The target is protoporphyrinogen oxidase from Euryarchaeota.

Target sequence: MTDTILVAYATRYGSTAEVAEAVGDELRKAGAEVDVQPIDDIQGLSRYQAVIIGSPIYMGKWLPEAQVFVERHQQYLRGIPVAYFAVGLTVAGATPDAIRKAEASMGQVRMLVNPVDIGIFPGRLESSRLSVADRAITKLIRAKTGDFRDWEAVRAWAQALRPKIARA

Starting nanobody, numbered sequentially along the chain: EVQLVESGGGVVQPGGSLRLSCAASGFTVSNAVLYWYRQAAGIERELIASINVDGRTDYVDSVKGRFTISRDNSENTMYLQMNSLRAEDTGLYYCAAFRAVSGGAFFFYWGQGTLVTVSS

Here is the predicted structure of the unmutated complex.
């Protein structure tokens, strides 16, 4: 009997989708059967025995479609292992303020469904891909452009997640 | 490797006290948000107390005034002092931590849990 794991994601600029694929790839290397799907393509959850849900963080929050996805499916999700990941524009060091902000960004979904694990990763920000409004916000919060993703951290998180979400 | 190991659970009469410990390895407790969760039989795990990096604490109403979260940086250990225990406090108690890791990421970690039974 083979368990199937879903990695569901919302994304605006592709960075979160790339993290979702990397998580899926690590779980597949560990022997799991994994579907990686954007939230908008997901029609039902009944075939999945574990779900990993990811979103970028904008203005300290997940994208609305990711929050709605958890809200809509919370009854089913509460009965299976769930993990969250997020991809943030603000790359944090070990400062108390950065830790508090990162922790707070997951607050709403944690209250809906208690996860077995959370990972928050720095993302990629390229000014050529941003809307005019998003460029203005980026300057206001002094977000840096560039690709700050640490794929070793993503792989390590996915490897550590495997025993928490899959059947032996 | 990060590990959180709870201890101090046991059987206690109503009105009694217990002190739970959570020994951390692989990171420094002063650099994390630390939590206590509990899980009673048949219900979902709930957050009951937290202590932030700056030392500020928060509690849910059902334990406020009875439970105290603290940490000892020299022992790299977090504690939960539980006083005036009630039957509804029976459950598995988990410590948890949320911390920055290398590369700008943040990870959440769970302990294995320790059982507290308040029996009349």
């Amino acid at each position: 009997m083979t368990d199937t794991i879903l990695v569901a994601y919302a994304t605006r600029y592709g960075s979160t989708a790339e993290v979702a694929e990397a998580v899926g790839d690590e779980l597949r290397k560990a022997g799991a059967e994994v579907d990686v799907q954007p939230i908008d393509d997901i029609q039902g959850l009944s075939r999945y025995q574990a779900v990993i849900i990811g979103s970028p963080i904008y203005m300290g929050k997940w994208l609305p479609e990711a929050q709605v996805f958890v809200e809509r499916h919370q009854q089913y999700l509460r009965g299976i292992p769930v993990a969250y990941f997020a991809v943030g524009l603000t790359v944090a060091g070990a400062t108390p303020d950065a830790i508090r902000k990162a922790e707070a960004s997951m607050g709403q979904v944690r209250m809906l469904v208690n996860p077995v694990d959370i990972g928050i990763f720095p993302g990629r920000l390229e000014s050529s891909r941003l809307s005019v409004a998003d460029r203005a916000i980026t300057k206001l919060i002094r977000a840096k452009t560039g690709d700050f993703r640490d794929w070793e951290a993503v792989r390590a998180w996915a490897q550590a997640l495997r025993p928490k979400i899959a059947r032996a | 490797e990060v590990q959180l190991v709870e201890s101090g659970g046991g059987v206690v009469q109503p009105g009694g006290s217990l002190r739970l410990s959570c020994a951390a390895s692989g990171f420094t407790v002063s650099n994390a948000v630390l939590y206590w969760y509990r899980q009673a039989a048949g219900i979902e795990r709930e957050l009951i107390a937290s202590i932030n990096v700056d030392g500020r604490t928060d509690y849910v109403d059902s334990v406020k005034g009875r439970f105290t979260i603290s940490r000892d940086n020299s022992e790299n250990t977090m504690y939960l002092q539980m006083n005036s225990l009630r039957a509804e406090d029976t459950g598995l108690y988990y410590c948890a931590a949320f911390r920055a890791v290398s590369g700008g990421a943040f990870f959440f970690y769970w302990g294995q849990g320790t059982l507290v039974t308040v029996s009349s």

All structures and binding outcomes described here are computational predictions, and none has been measured.

Trial 1 applies A105V+F108A to the starting nanobody, the initial reference, and is predicted to diminish binding sharply. In the binder's CDR3 loop, Ala105 rests on target Phe121, while Phe108 packs against target Ile118 and shares a backbone hydrogen bond with it. The variant cannot be placed reliably on the target. Losing the ring may cost packing, but neither substitution is tested alone.

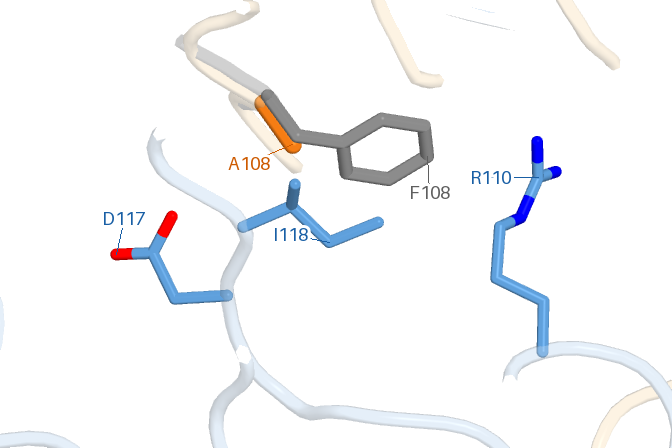
F108A is overlaid on the reference pose near target Arg110, Asp117 and Ile118, with the old side chain gray, the new one orange and target residues blue. Here and below, any dashes link polar atoms that lie close in one sampled model; some don't hold up in repeat predictions, and the text doesn't count them.

Trial 2, D54Y+A105L, is predicted to bind far worse. Binder Asp54, in CDR2, has no stable target contact, whereas a branched leucine at binder position 105 might crowd target Phe121. Without a dependable model of the complex, this remains conjecture.

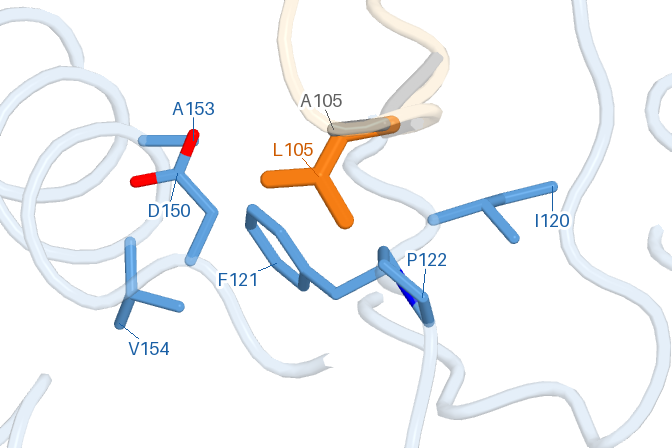
A105L is overlaid on the reference pose beside target Phe121, Pro122 and Ala153.

Trial 3 introduces S102I+A105W, which is predicted to be strongly deleterious. Binder Ser102 only grazes target Asp150, and binder Ala105 lies against target Phe121. Both small CDR3 residues become bulky and hydrophobic, perhaps more than the loop can accommodate, and no convincing binding mode emerges.

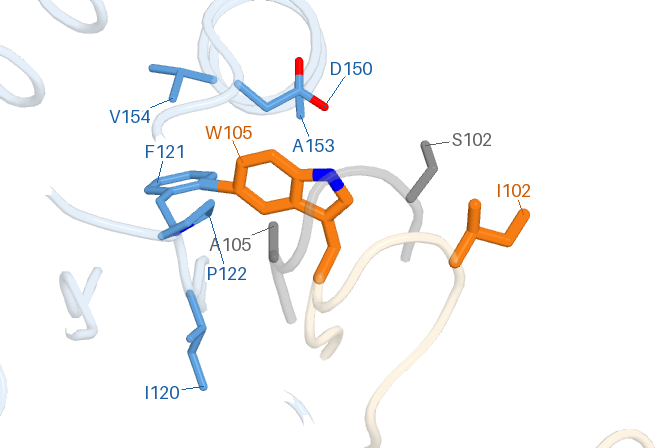
S102I+A105W is shown with target Phe121, Pro122, Asp150 and Ala153.

In trial 4, F106V+F108H is predicted to diminish binding greatly. Binder Phe106 covers target Ala98, Ile99, Ala102 and Ile120, a hydrophobic patch spanning helix and strand, and pairs its backbone with that of Ile120. Valine offers less surface there, while histidine brings polarity toward target Ile118. Either could explain why the variant's position is unresolved.

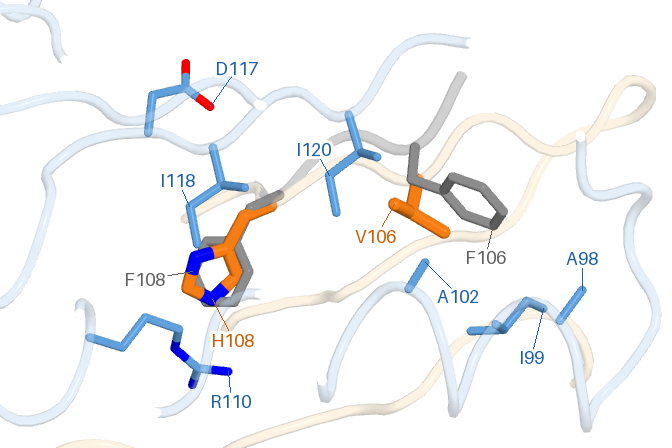
F106V+F108H is superimposed on the reference pose near target Ile99, Ile118 and Ile120.

Trial 5 tests A105V+F106L, and the variant is predicted to bind much worse. The binder side chains facing target Phe121 and the patch around target Ile99 stay hydrophobic, yet no reliable complex results. Hydrophobicity alone therefore seems insufficient in this stretch of CDR3.

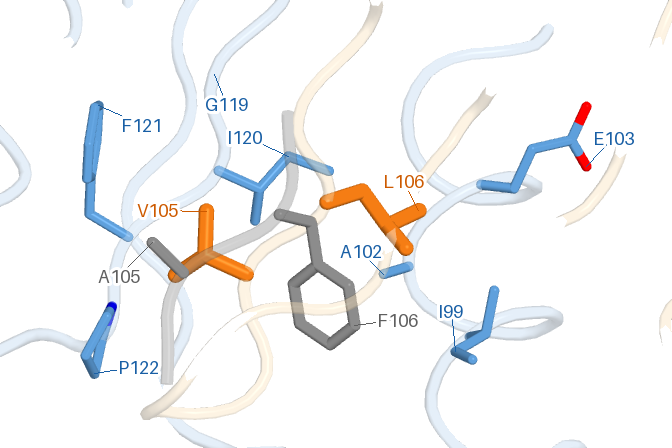
A105V+F106L is overlaid on the reference pose beside target Ile99, Ile120 and Phe121.

Trial 6, Y35F+D54L, is predicted to be highly deleterious. Binder Tyr35, in CDR1, packs against target Glu103 and hydrogen-bonds to it. Phenylalanine lacks the hydroxyl for that bond, a plausible cause, although the variant's placement is uncertain and replacing binder Asp54 may also matter.

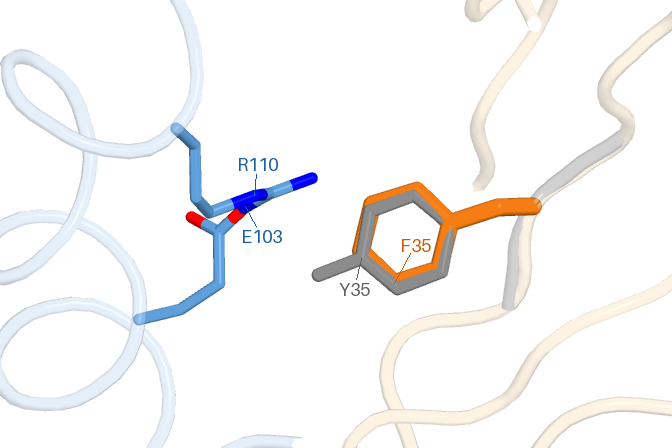
Y35F is superimposed on the reference pose next to target Glu103 and Arg110.

In trial 7, G104N+F106V is predicted to diminish binding severely. Binder Gly104 brushes target Val91, Ile120 and Pro122. Asparagine may restrict the loop there, while valine removes the ring of binder Phe106 from its hydrophobic patch. No trustworthy arrangement is available to distinguish these effects.

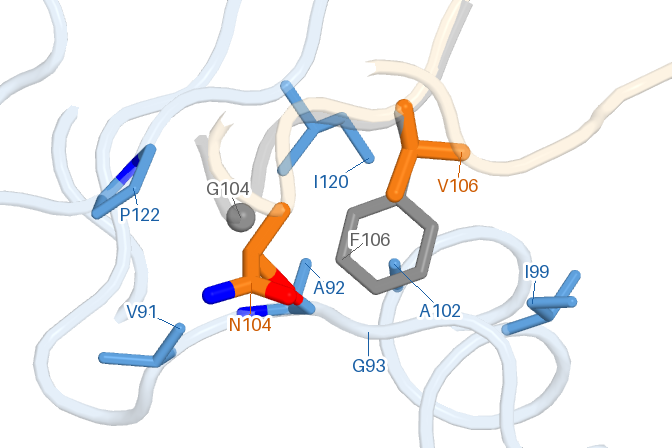
G104N+F106V is shown with target Val91, Ile99, Ile120 and Pro122.

Trial 8 makes the single substitution F98D and is predicted to bind far worse. Binder Phe98, in CDR3, lies against target Ile99, Ala102, Glu103 and Ile120. The variant has no well-defined binding mode, probably because aspartate gives up this packing and brings negative charge toward Glu103. The starting nanobody remains the reference.

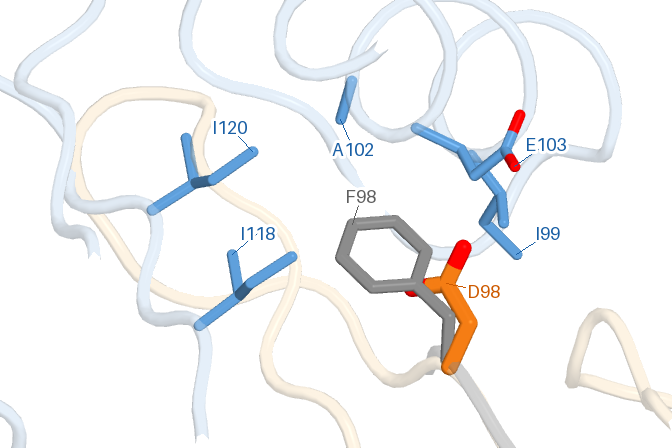
F98D is overlaid on the reference pose among target Ile99, Ala102, Glu103 and Ile120.

Trial 9, N52T+G103R, is predicted to boost binding and becomes the reference. In CDR2, binder Thr52 loses the contact Asn52 makes with target Arg100. In CDR3, binder Gly103 skims target Pro122, Phe148 and Asp150, and its arginine replacement skims Val91, Ala92 and Pro122. Nearby, binder Ser102 gains a hydrogen bond to target Asp150, and binder Gly104 a backbone hydrogen bond with target Ala92, although binder Ala105 eases off target Phe121. The benefit may come from a resettled loop, but cannot be assigned to either substitution.

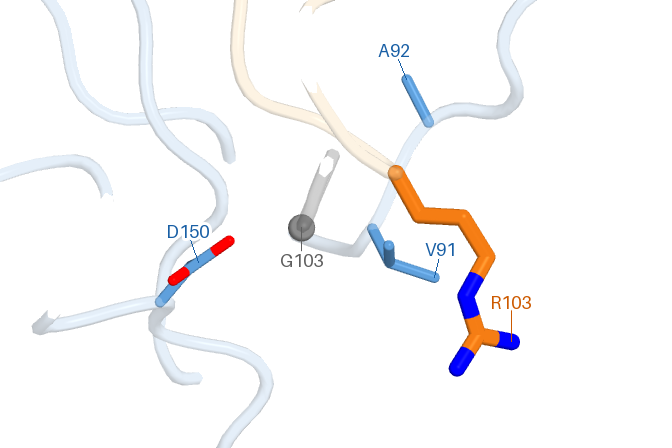
G103R is shown beside target Val91, Ala92 and Asp150.

Trial 10 introduces R99L+F108L, which is predicted to be beneficial and is carried forward. Binder position 99, in CDR3, makes no lasting target contact with either side chain. Binder Leu108 preserves the packing and backbone hydrogen bond with target Ile118 and also meets target Asp117, so a ring appears dispensable here. Elsewhere, binder Val33 now rests on target Glu103, and binder Tyr35 gains a hydrogen bond to target Arg110. Either substitution could be responsible.

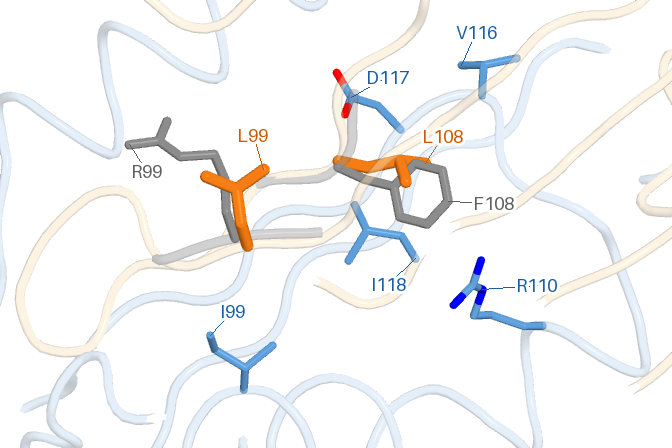
R99L+F108L is shown with target Arg110, Asp117 and Ile118.

In trial 11, Y35N+V53Y is predicted to bind worse. Binder Tyr35 hydrogen-bonds to target Glu103 and Arg110, which the shorter asparagine scarcely reaches. In CDR2, binder Val53 sits on target Pro96 and Ile99, and tyrosine trades Ile99 for Asp97. Binder Val33 and Thr52 gain packing against target Arg100, but binder Arg56 also approaches that like charge. Lost hydrogen bonds and repulsion may outweigh the added contacts.

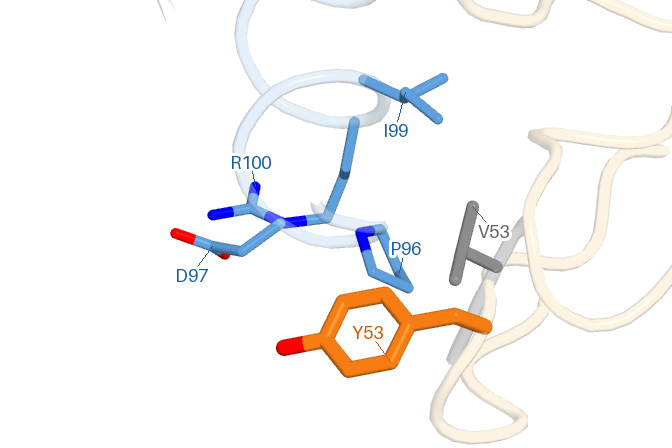
V53Y is shown near target Pro96, Asp97, Ile99 and Arg100.

Trial 12 tests A105M, which is predicted to boost binding and joins the reference. Binder Ala105 by now only grazes the target, whereas methionine packs against target Phe121, Pro122 and Ala153. Binder Ala100 also gains contact with target Ile99, while binder Ser102 loses its hydrogen bond to target Asp150. A flexible, unbranched chain may fit this surface better than valine, leucine or tryptophan, though those are tested only in pairs and in the starting nanobody.

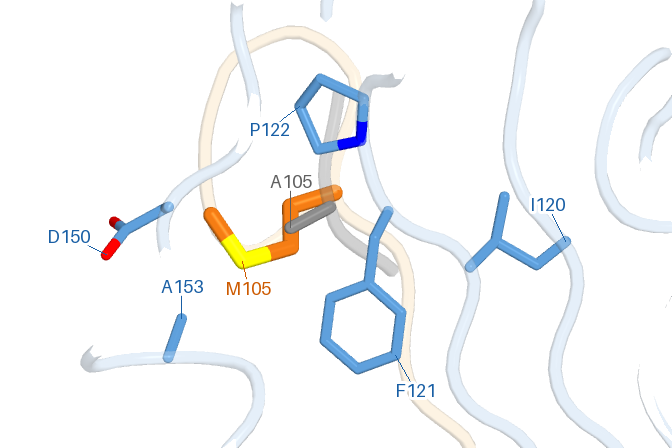
A105M is shown beside target Phe121, Pro122 and Ala153.

Trial 13, F98S+R103K, is predicted to be strongly deleterious. Binder Arg103 rests against target Gly93 in the reference, and lysine keeps its charge. Serine, by contrast, strips away the ring that binder Phe98 lays on target Ile99 and Ile120. The variant cannot be positioned with confidence, and the F98D result suggests ring loss as the likelier cause.

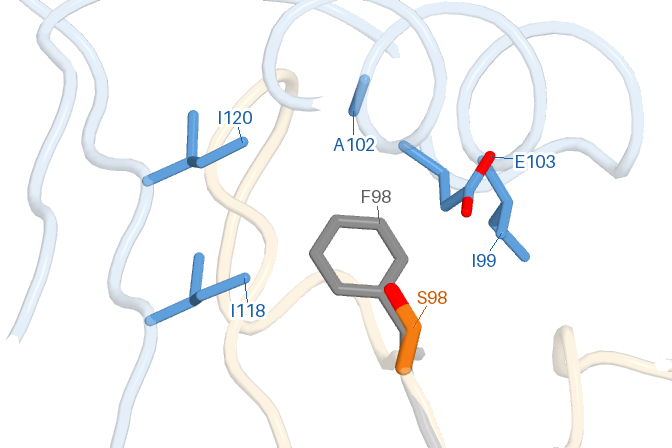
F98S is superimposed on the reference pose among target Ile99, Ala102, Glu103 and Ile120.

In trial 14, V33N+F107R is predicted to diminish binding sharply. Binder Asn33, in CDR1, retains contact with target Glu103 and adds a hydrogen bond. Binder Phe107, in CDR3, covers target Gly119, Phe121 and Trp157. Arginine keeps only Trp157 of these and forms a salt bridge with target Asp117, but lies near the positive charge of target Lys164. Binder Ala100 and Met105 also lose their packing on target Ile99 and Pro122, respectively. The new polar bonds apparently cannot offset the lost packing and likely repulsion.

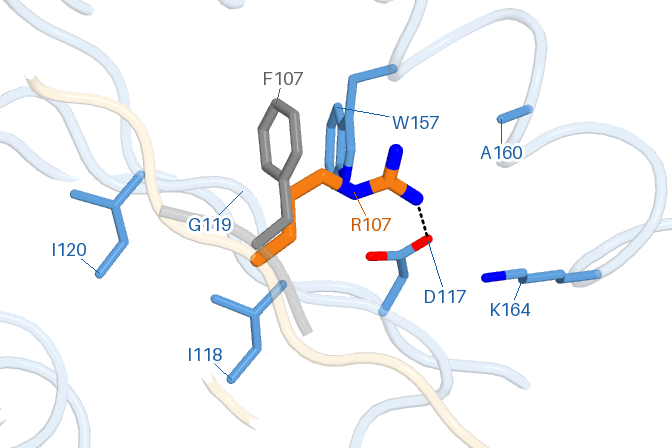
F107R is shown with target Asp117, Gly119, Trp157 and Lys164.

Trial 15 makes the substitution F106M, and the variant is predicted to bind far worse. Binder Met106 still meets target Ala98, Ile99, Ala102 and Ile120 and keeps the backbone hydrogen bond, so the contacts do not explain the result. A rigid, flat ring may simply fill this patch better.

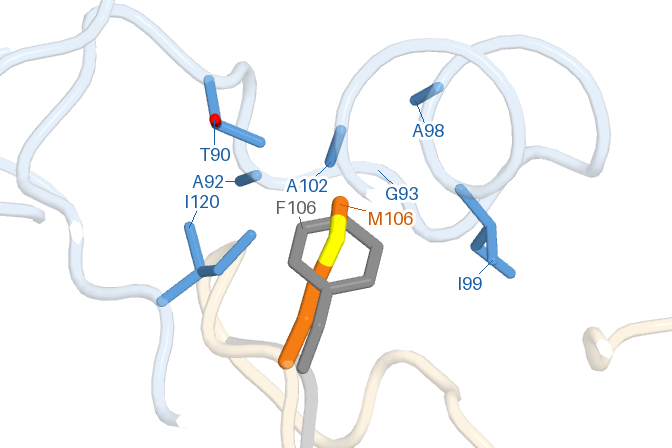
F106M is shown among target Ala98, Ile99, Ala102 and Ile120.

The best design is that of trial 12, which carries N52T+R99L+G103R+A105M+F108L. It has a confidently modelled interface and is predicted to bind far better than the starting nanobody.

Final sequence: EVQLVESGGGVVQPGGSLRLSCAASGFTVSNAVLYWYRQAAGIERELIASITVDGRTDYVDSVKGRFTISRDNSENTMYLQMNSLRAEDTGLYYCAAFLAVSRGMFFLYWGQGTLVTVSS

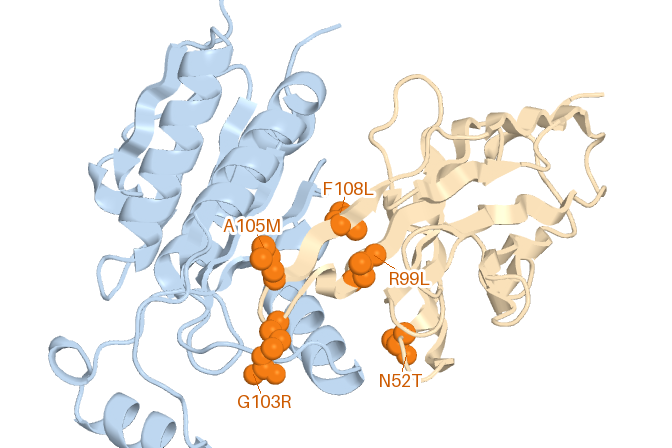
The final complex is shown with the target pale blue, the binder pale orange and side chains that differ from the start as orange spheres.

Against this target, the predictions favor a hydrophobic CDR3 that covers the helix around Ile99 and pairs its backbone with the strand at Ile118 and Ile120. On the binder, phenylalanine is preferred at 98 and 106, and probably at 107. Methionine suits position 105, and leucine is sufficient at 108. Binder Tyr35 supplies the reach and hydroxyl to bond with target Glu103 and Arg110. In the binder framework, Tyr37 and Trp110, neither of them varied, add hydrogen bonds to target Arg110 and the backbone of target Val116, respectively. Binder Thr52, Leu99 and Arg103 are supported only as members of pairs.

The predictions disfavor small polar or acidic residues at binder position 98, and even as mild a change as methionine at 106. With less certainty, because the evidence comes from paired substitutions, they also argue against branched or very bulky residues at 105, arginine at 107, alanine or histidine at 108, and replacing Tyr35.